# Fitting a minibinder to RQC P-site tRNA stabilizing factor

This site on RQC P-site tRNA stabilizing factor poses a problem of mixed chemistry. Hydrophobic side chains lie close to charged ones across its strands, loops and a helical stretch, so a binder has to cover nonpolar surface without stranding charges away from water or a partner.

The target sequence is: MRLDKYLKVSRIIKRRPVAKEVADKGRIKVNGVLAKSSTDLKINDQVEIRFGNKILTVRVLEMKDSTKKEDATKMYDIIKETRVESNEEA

The starting minibinder, 66 residues long, is: QNSETEKAIAEFILELLETDPEAGIALGKAYLKNFDYDDGDDDPDAIFDLIVARSRIRKAIEKLEQ

Co-folded model of the target and the binder:
Amino acid sequence: MRLDKYLKVSRIIKRRPVAKEVADKGRIKVNGVLAKSSTDLKINDQVEIRFGNKILTVRVLEMKDSTKKEDATKMYDIIKETRVESNEEA
Amino acid sequence: QNSETEKAIAEFILELLETDPEAGIALGKAYLKNFDYDDGDDDPDAIFDLIVARSRIRKAIEKLEQ
Repeated sequence: MRLDKYLKVSRIIKRRPVAKEVADKGRIKVNGVLAKSSTDLKINDQVEIRFGNKILTVRVLEMKDSTKKEDATKMYDIIKETRVESNEEA
Repeated sequence: QNSETEKAIAEFILELLETDPEAGIALGKAYLKNFDYDDGDDDPDAIFDLIVARSRIRKAIEKLEQ
């Protein structure tokens, strides 16, 4: 499954154009390697996503073409939350 | 503003899951079914906080129900 589609279906990044832009701007790594929006994901891949000054690392648990809102969080497990905030202005 | 309210609700549910698990599970499941983050107001920091909150609620419910 494409990285940008996975982020949309899991509702980590709801809008696919936003997910594409975030990935293509070098803010996402898959298994420690810089990824593109077209990067293919597998079960158990580790996805690191930068949200401004915070970094979310998830493990891929499920890949479905569609998911209910209540089931979206079951698609991944958050394994790390990192804060890269210090001298950054707002 | 809605993101701050959604976060505050999630934090209350997480506390409730520890102090009154039965009520926490019921409210947590309702929260996960009805969360409303679908707007054009996609602040990255708010999105991050809400993703973490939803995951924490789901994990806490699973732990209590296993």

All structures and outcomes here are computed predictions, and none has been tested in the laboratory.

The starting binder meets the target mainly through its third helix and the loop before it. Each variant is compared with the parent sequence, meaning the best design up to that point. Substitutions always refer to the binder.

## 1. Arg58Ile

For binding to the target, is Arg58Ile an upgrade or a downgrade? A large predicted downgrade.

In the binder's third helix, Arg58 hydrogen-bonds to target Thr73 and rests against Thr73 and Lys74. With isoleucine, the binder cannot be placed reliably. A short, branched side chain may cover this surface poorly. Arg58 stays.

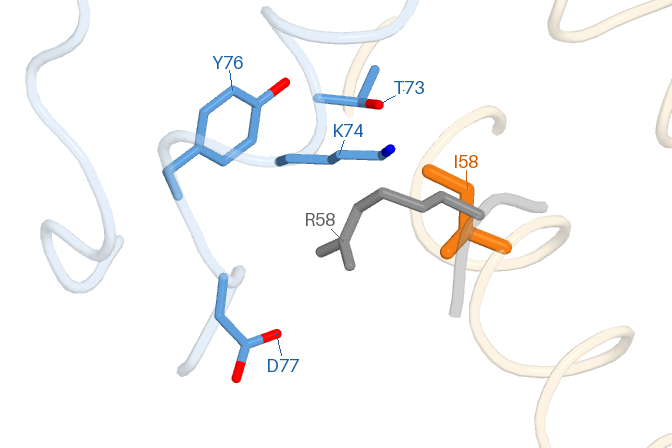
Arg58Ile near target Thr73, Lys74, Tyr76 and Asp77, with the old side chain gray, the new one orange and target residues blue. Throughout, dashed lines are the polar contacts of just the one model drawn; the text goes by what most predictions agree on, which may be fewer bonds.

## 2. Ile47Leu + Ser55Arg

What does Ile47Leu + Ser55Arg mean for target engagement? Much weaker engagement is predicted.

Binder Ile47 lies against target Phe51, and binder Ser55 against target Ile78. The variant has no dependable binding geometry and is dropped. Arginine may be too bulky for the space serine occupies, although the reshaped side chain at 47 could also contribute.

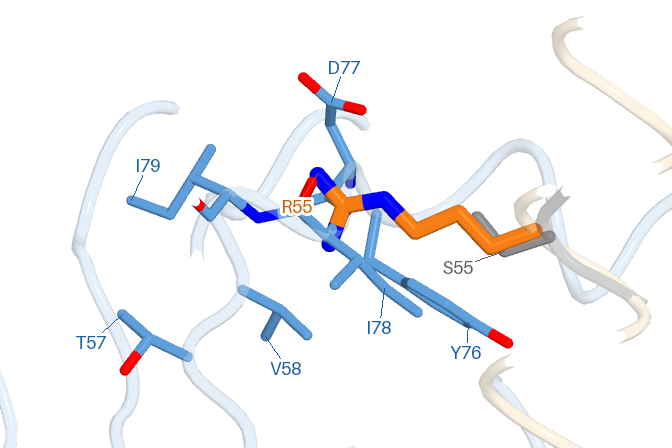
Ser55Arg laid onto the parent's pose, near target Tyr76, Asp77, Ile78 and Ile79.

## 3. Phe48Leu

What's the verdict on Phe48Leu? Unfavourable, with weaker predicted binding.

From the third helix, Phe48 spreads across target strand residues Phe51, Lys54, Ile55, Leu56 and Glu81. Leucine leaves the binder's placement uncertain, suggesting that hydrophobicity alone cannot replace a broad, flat ring. Phe48 stays.

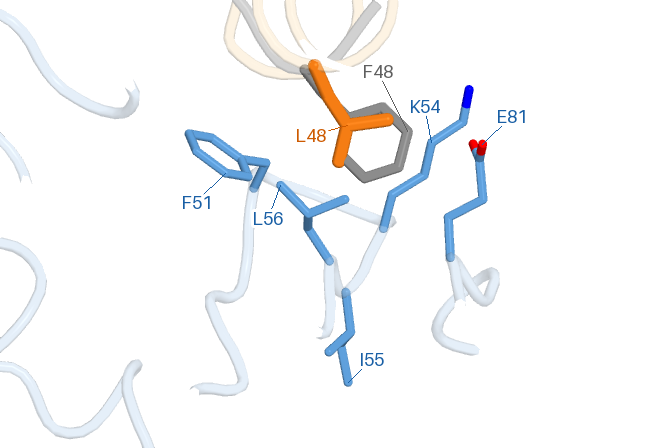
Phe48Leu among target Phe51, Lys54, Ile55, Leu56 and Glu81.

## 4. Phe48Tyr

What is the expected effect of Phe48Tyr on binding? It is expected to have essentially none.

Tyrosine keeps most of the ring's packing, loses the contact with target Ile55 and adds a hydrogen bond to target Glu81. That bond may do little more than replace bonds to water. The parent sequence is kept.

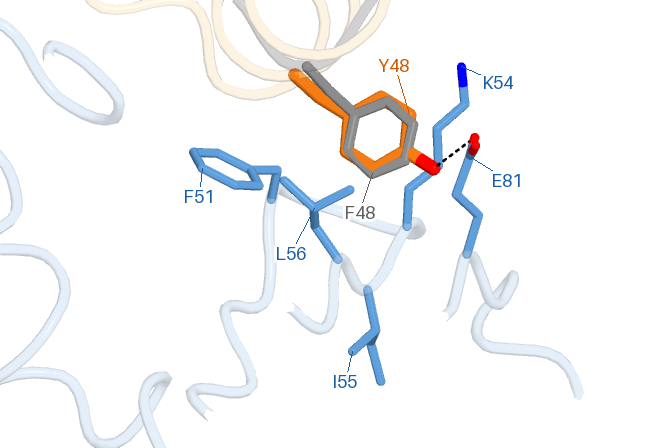
Phe48Tyr among target Phe51, Lys54, Ile55, Leu56 and Glu81.

## 5. Asp38Ser + Phe48His

Does Asp38Ser + Phe48His tighten or loosen the modelled complex? It loosens it.

Serine removes the loop charge that pairs with target Lys14, while histidine offers the target strands a smaller, more polar ring. No reliable arrangement emerges, and the variant is dropped. Phe48Leu makes position 48 a plausible cause, but these substitutions are not tested separately.

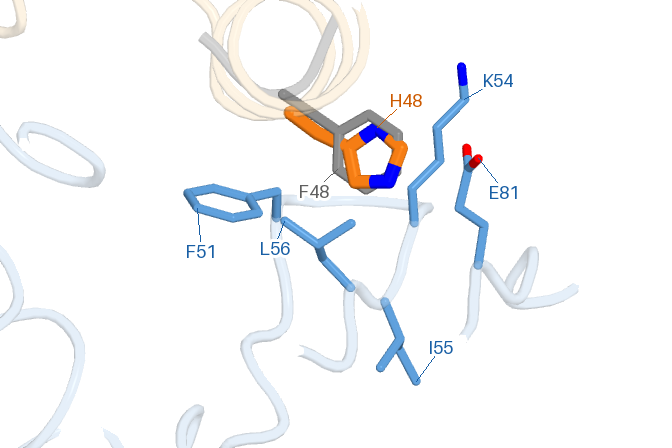
Phe48His beside target Phe51, Lys54, Leu56 and Glu81.

## 6. Lys33Arg + Glu62Asp

Is Lys33Arg + Glu62Asp an upgrade or a downgrade? Neither; the prediction is a sideways move.

In the binder's second helix, arginine leans on target Glu70 as lysine does. In the third, Glu62 only grazes target Lys74, and aspartate makes no lasting contact. Both substitutions conserve charge, and neither is adopted.

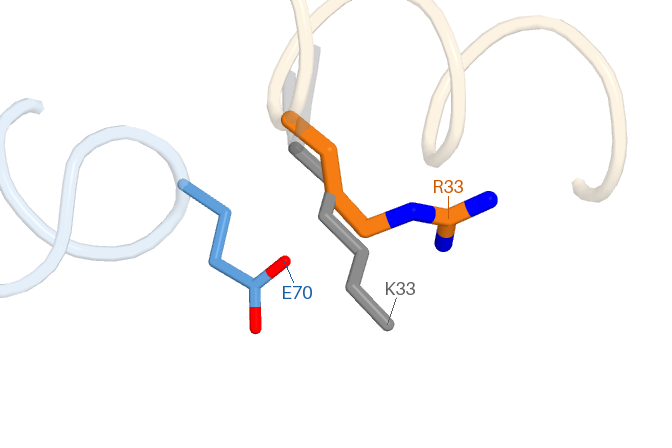
Lys33Arg beside target Glu70.

## 7. Leu32Val + Phe35His + Arg54Ala

How does Leu32Val + Phe35His + Arg54Ala affect engagement? It is predicted to weaken it.

In the parent sequence, Phe35 makes a backbone hydrogen bond with target Lys69. Binder Leu32 brushes target Lys69 and Glu70, and binder Arg54 brushes target Arg11 and Thr73. The variant cannot be positioned with confidence and is discarded. These residues may help shape the binder, but the contacts single out no cause.

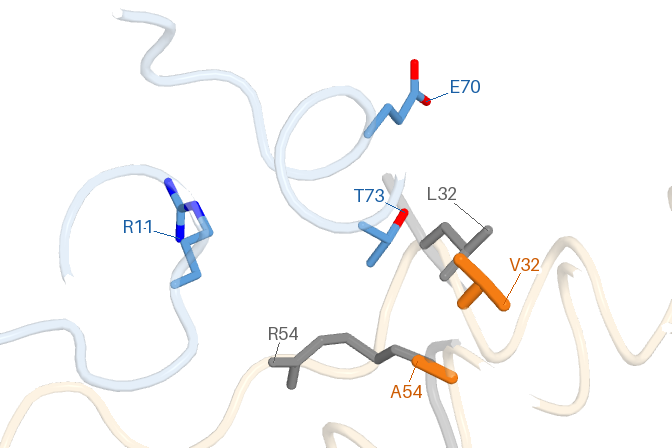
Arg54Ala and Leu32Val near target Arg11, Glu70 and Thr73.

## 8. Asp38Ala + Gly40Ala + Asp42Pro

What's the verdict on Asp38Ala + Gly40Ala + Asp42Pro? Neutral, with predicted binding about unchanged.

The binder loop gives up its salt bridges from Asp38 to target Lys14 and from Asp42 to target Arg15. Also lost are binder Gly40's faint contact with that arginine and binder Tyr37's hydrogen bond to the target Arg11 backbone. These interactions seem to add little net benefit, unless loop stiffening offsets their loss. The parent sequence stands.

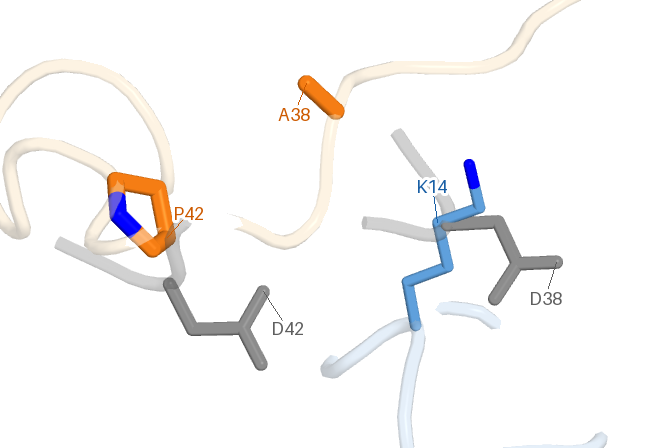
Asp38Ala and Asp42Pro with target Lys14, the old binder laid onto the new pose.

## 9. Phe35Asp + Tyr37Leu + Asp42Tyr

What effect should Phe35Asp + Tyr37Leu + Asp42Tyr have on binding? Little or none is expected.

Binder Asp35 forms salt bridges with target Arg11 and Lys14, and touches Lys69 without the former backbone bond. Binder Leu37 makes a backbone hydrogen bond with target Lys14, replacing tyrosine's bonds to target Arg11 and Ile12. At position 42, tyrosine trades the bridge to target Arg15 for packing against Val18 and Val22. Gains and losses may cancel, and nothing is carried forward.

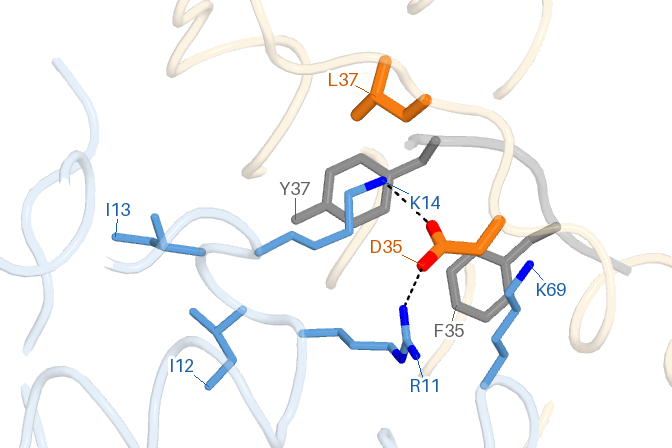
Phe35Asp and Tyr37Leu near target Arg11, Ile12, Lys14 and Lys69.

## 10. Asp42Gly

In the model, does Asp42Gly tighten or loosen the complex? It tightens the complex.

The salt bridge to target Arg15 disappears and glycine makes no persistent contact, so the contacts do not explain the gain. Glycine may allow a loop conformation less accessible to aspartate, proline or tyrosine. This variant becomes the parent sequence.

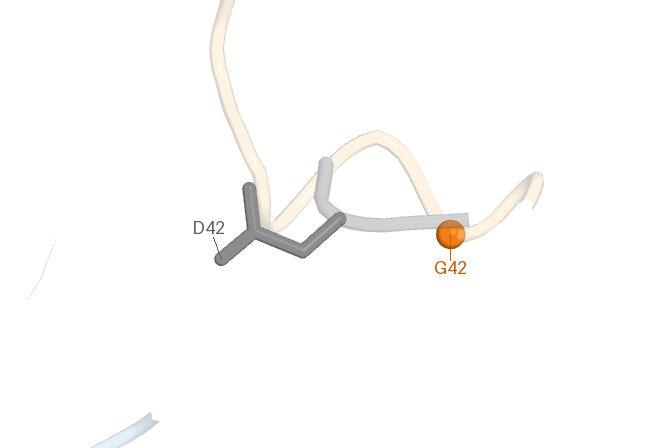
Asp42Gly, with the old binder laid onto the new pose and no target residue close enough to draw.

## 11. Asn2Ser + Asp36Asn + Tyr37Asp

Is Asn2Ser + Asp36Asn + Tyr37Asp an upgrade or a downgrade for binding? A predicted upgrade.

In the parent sequence, Tyr37 makes backbone-mediated hydrogen bonds with target Ile12 and Lys14. Aspartate instead forms salt bridges with target Arg11, Lys14 and Lys69. Binder position 36 loses its bridge to target Lys14 and only skims Lys69, while position 2, in the first helix, stays out of steady contact.

Elsewhere, binder Asp39 lets go of target Lys14 and Arg15, binder Arg54 gains packing on target Thr73, and binder Arg58 bonds to the target Tyr76 backbone. A carboxylate set among positive charges is the likeliest explanation, though it is not isolated here. All three substitutions are carried forward.

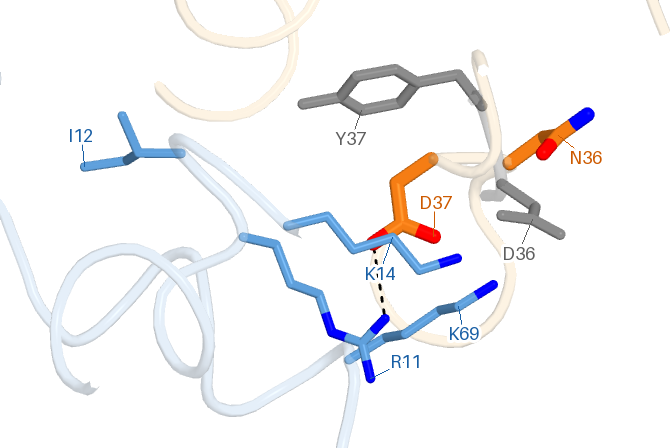
Tyr37Asp and Asp36Asn near target Arg11, Ile12, Lys14 and Lys69.

## 12. Asp37Lys

What is the consequence of Asp37Lys for engagement? The model predicts far weaker engagement.

The salt bridges from position 37 to target Arg11, Lys14 and Lys69 vanish, and lysine finds no stable partner, presumably because like charges repel. Binder Asp38 picks up a bridge to target Arg11 without rescuing the variant. This single substitution supports the value of Asp37, which stays.

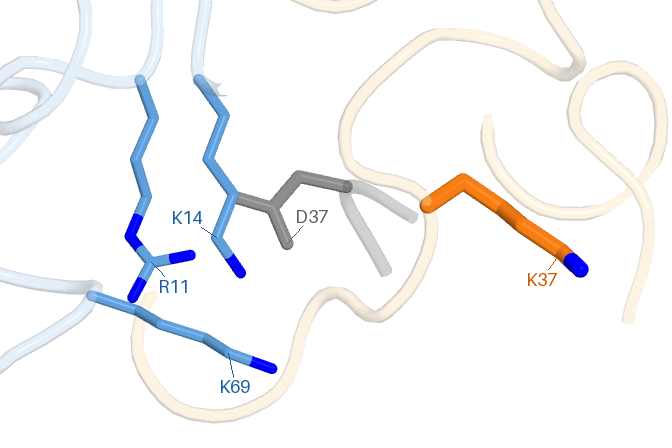
Asp37Lys with target Arg11, Lys14 and Lys69.

## 13. Leu32Glu

What's the verdict on Leu32Glu? Strongly unfavourable, with much weaker predicted binding.

This second-helix position keeps its backbone-to-backbone hydrogen bond with target Glu70. Binder Val52 loses contact with target Ile78, and binder Asp38 gains a bridge to target Lys14. These shifts hardly explain so large a loss. Leucine may support the binder's own packing, or the new acid may be repelled by target Glu70. Leu32 stays.

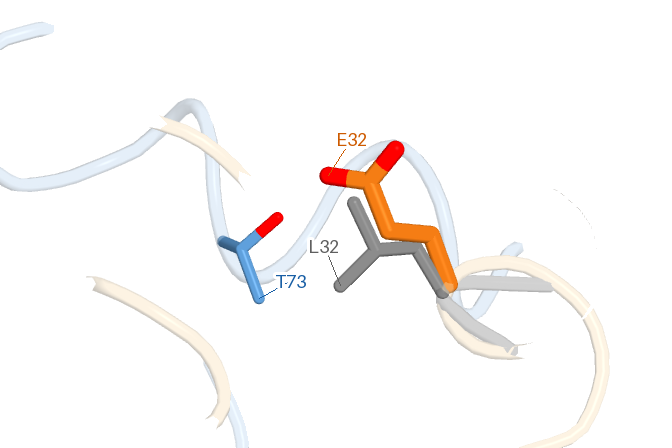
Leu32Glu near target Thr73.

## 14. Asp37Tyr + Asp41Tyr + Ile47Asp

What is the expected effect of Asp37Tyr + Asp41Tyr + Ile47Asp? It is expected to diminish binding.

Binder Tyr37 lies against target Arg11 and Lys14 but cannot form aspartate's salt bridges. At position 47, aspartate scarcely reaches target Phe51, which isoleucine packs against. Position 41, previously unengaged, gains packing on target Arg15 and Val18, apparently too little to compensate. The parent sequence is retained.

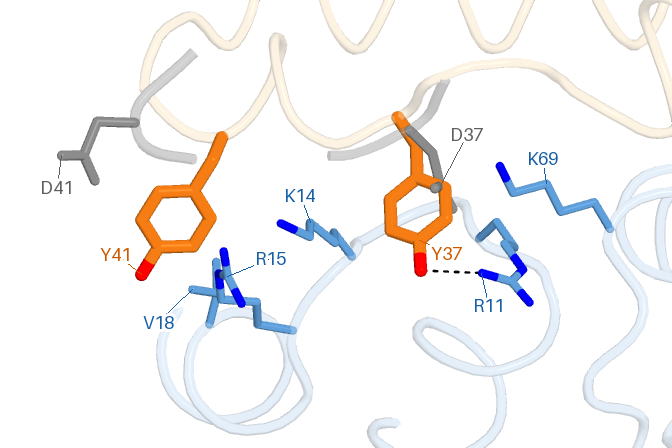
Asp37Tyr and Asp41Tyr with target Arg11, Lys14, Arg15, Val18 and Lys69.

## 15. Ile51Gly

Does Ile51Gly tighten or loosen the computed complex? It loosens it greatly.

Binder Ile51 nestles against target Ile12, Phe51 and Tyr76. Glycine removes the side chain, and no trustworthy placement remains. Lost hydrophobic packing and a less stable third helix could both contribute. Ile51 stays.

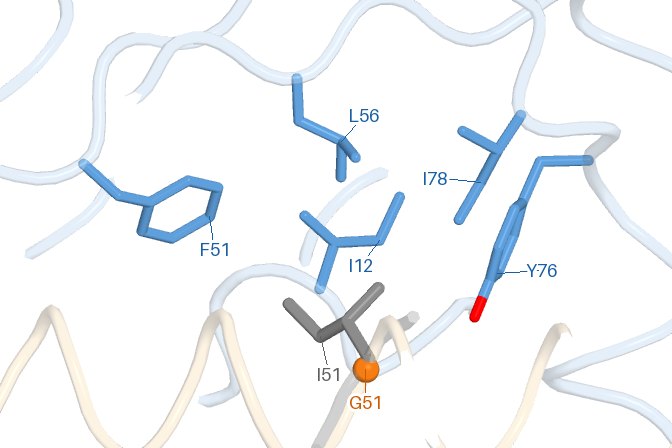
Ile51Gly laid onto the parent's pose, among target Ile12, Phe51, Leu56, Tyr76 and Ile78.

## 16. Asp45Glu + Arg58Phe

Is Asp45Glu + Arg58Phe an upgrade or a downgrade? An upgrade in predicted binding.

Early in the third helix, Asp45 only grazes the target. The longer glutamate hydrogen-bonds to the backbone of target Asn53, packs against Lys54 and pairs with Arg83. Binder Phe58 still covers target Thr73 and Lys74, but gives up arginine's hydrogen bonds and its salt bridge to target Asp77. Binder Val52 and Arg54 lose packing on target Ile78 and Thr73, respectively.

A ring may cover this surface in a way isoleucine cannot, or glutamate's reach may supply the whole gain. Both substitutions enter the parent sequence.

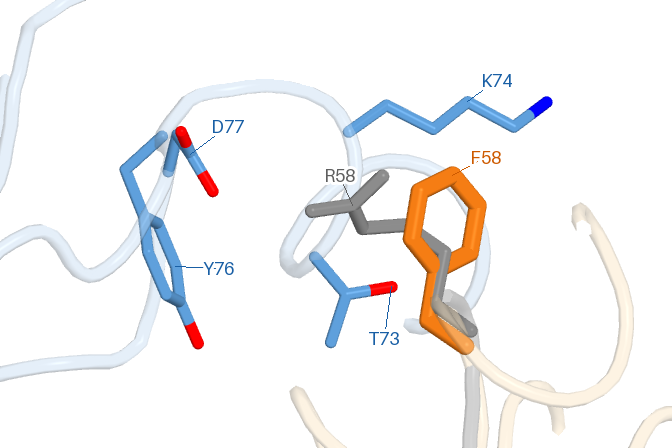
Arg58Phe beside target Thr73, Lys74, Tyr76 and Asp77.

## 17. Phe48Val + Val52Glu

What does Phe48Val + Val52Glu do to engagement? It is predicted to weaken it severely.

Valine removes the ring spanning the target strands, and glutamate puts a negative charge where binder Val52 meets target Glu81. Either lost packing or repulsion could explain why no credible arrangement is found. The variant is dropped.

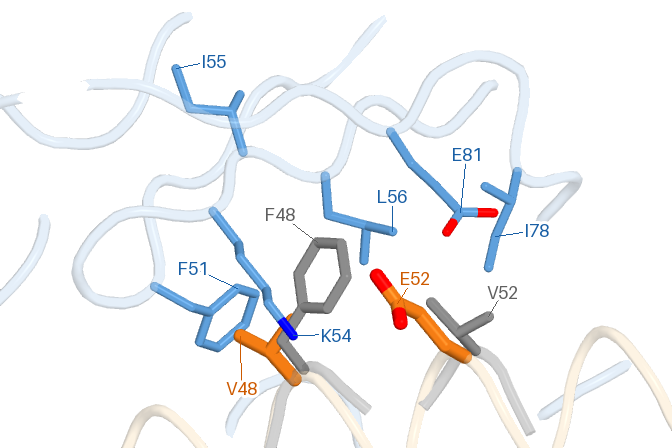
Phe48Val and Val52Glu laid onto the parent's pose, near target Phe51, Leu56, Ile78 and Glu81.

## 18. Ala46Ile + Ile47Glu

What's the verdict on Ala46Ile + Ile47Glu? Unfavourable: computed binding weakens.

Position 46 has no steady target contact with either side chain, while glutamate at 47 abandons target Phe51. Binder Glu45 also loses its bond to target Asn53, although binder Val52 regains target Ile78. As in variant 14, an acid seems a poor neighbour for the target's aromatic ring, though Ile46 may contribute. Neither substitution is kept.

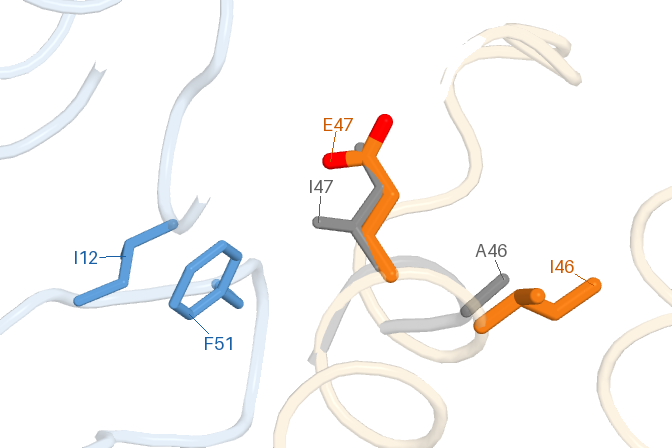
Ile47Glu and Ala46Ile near target Ile12 and Phe51.

## 19. Ala26Arg + Asp39Pro + Gly40Ala

How should Ala26Arg + Asp39Pro + Gly40Ala affect binding? No appreciable change is expected.

Position 26 in the second helix and position 40 in the loop make no lasting target contact before or after. Proline at 39 removes only glancing contacts with target Lys14 and Arg15. Added packing elsewhere, including binder Ile51 on target Leu56, brings no net gain. The parent sequence stands.

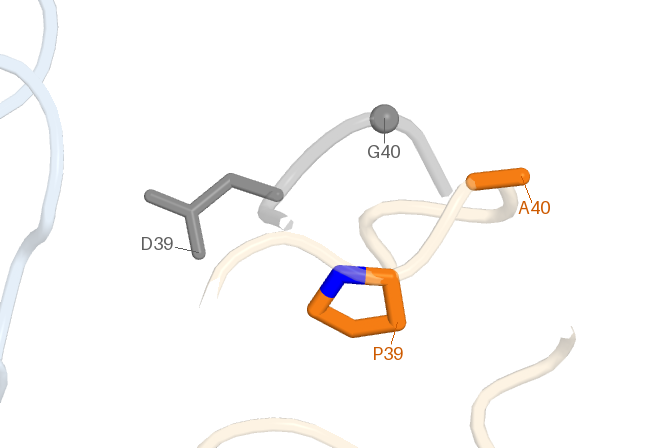
Asp39Pro and Gly40Ala, with the old binder laid onto the new pose and no target residue close enough to draw.

## The resulting design

The best design is variant 16, which carries Asn2Ser + Asp36Asn + Tyr37Asp + Asp42Gly + Asp45Glu + Arg58Phe. It is predicted to bind far better than the starting design, and its interface is modelled with confidence.

Its sequence is: QSSETEKAIAEFILELLETDPEAGIALGKAYLKNFNDDDGDGDPEAIFDLIVARSRIFKAIEKLEQ

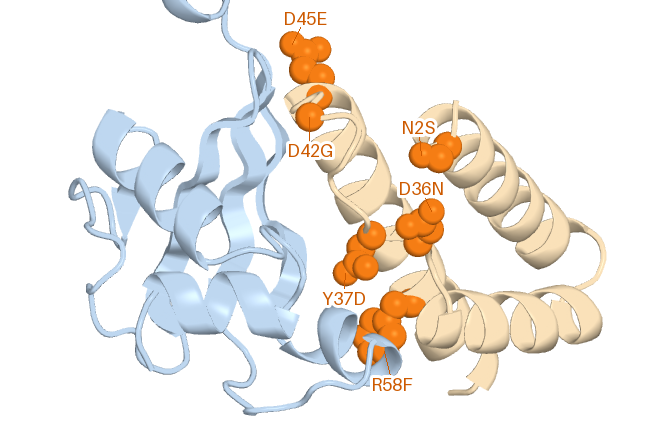
The final complex, with the target pale blue, the binder pale orange and side chains that differ from the start as orange spheres.

## What this target wants from a binder

The predictions favour a hydrophobic face on the binder's third helix, set against target Phe51 and its neighbours. That means phenylalanine or tyrosine at 48, isoleucine at 51 and probably isoleucine at 47, which is never changed alone. At 58, arginine or phenylalanine can cover target Thr73 and Lys74.

Around this core, the predictions favour aspartate at binder position 37, facing target Arg11 and Lys14, along with glycine at 42 and leucine at 32. Glutamate at 45 reaches target Asn53 and Arg83, though its benefit is seen only together with binder Phe58.

The clearest things to avoid in the binder are lysine at 37, glutamate at 32, leucine at 48, glycine at 51 and isoleucine at 58. Combined substitutions also caution against acids at 47 or 52, histidine or valine at 48, and arginine at 55. Salt bridges from loop positions 38 and 42 appear dispensable, so the predictions favour a well-placed acid over simply having more of them.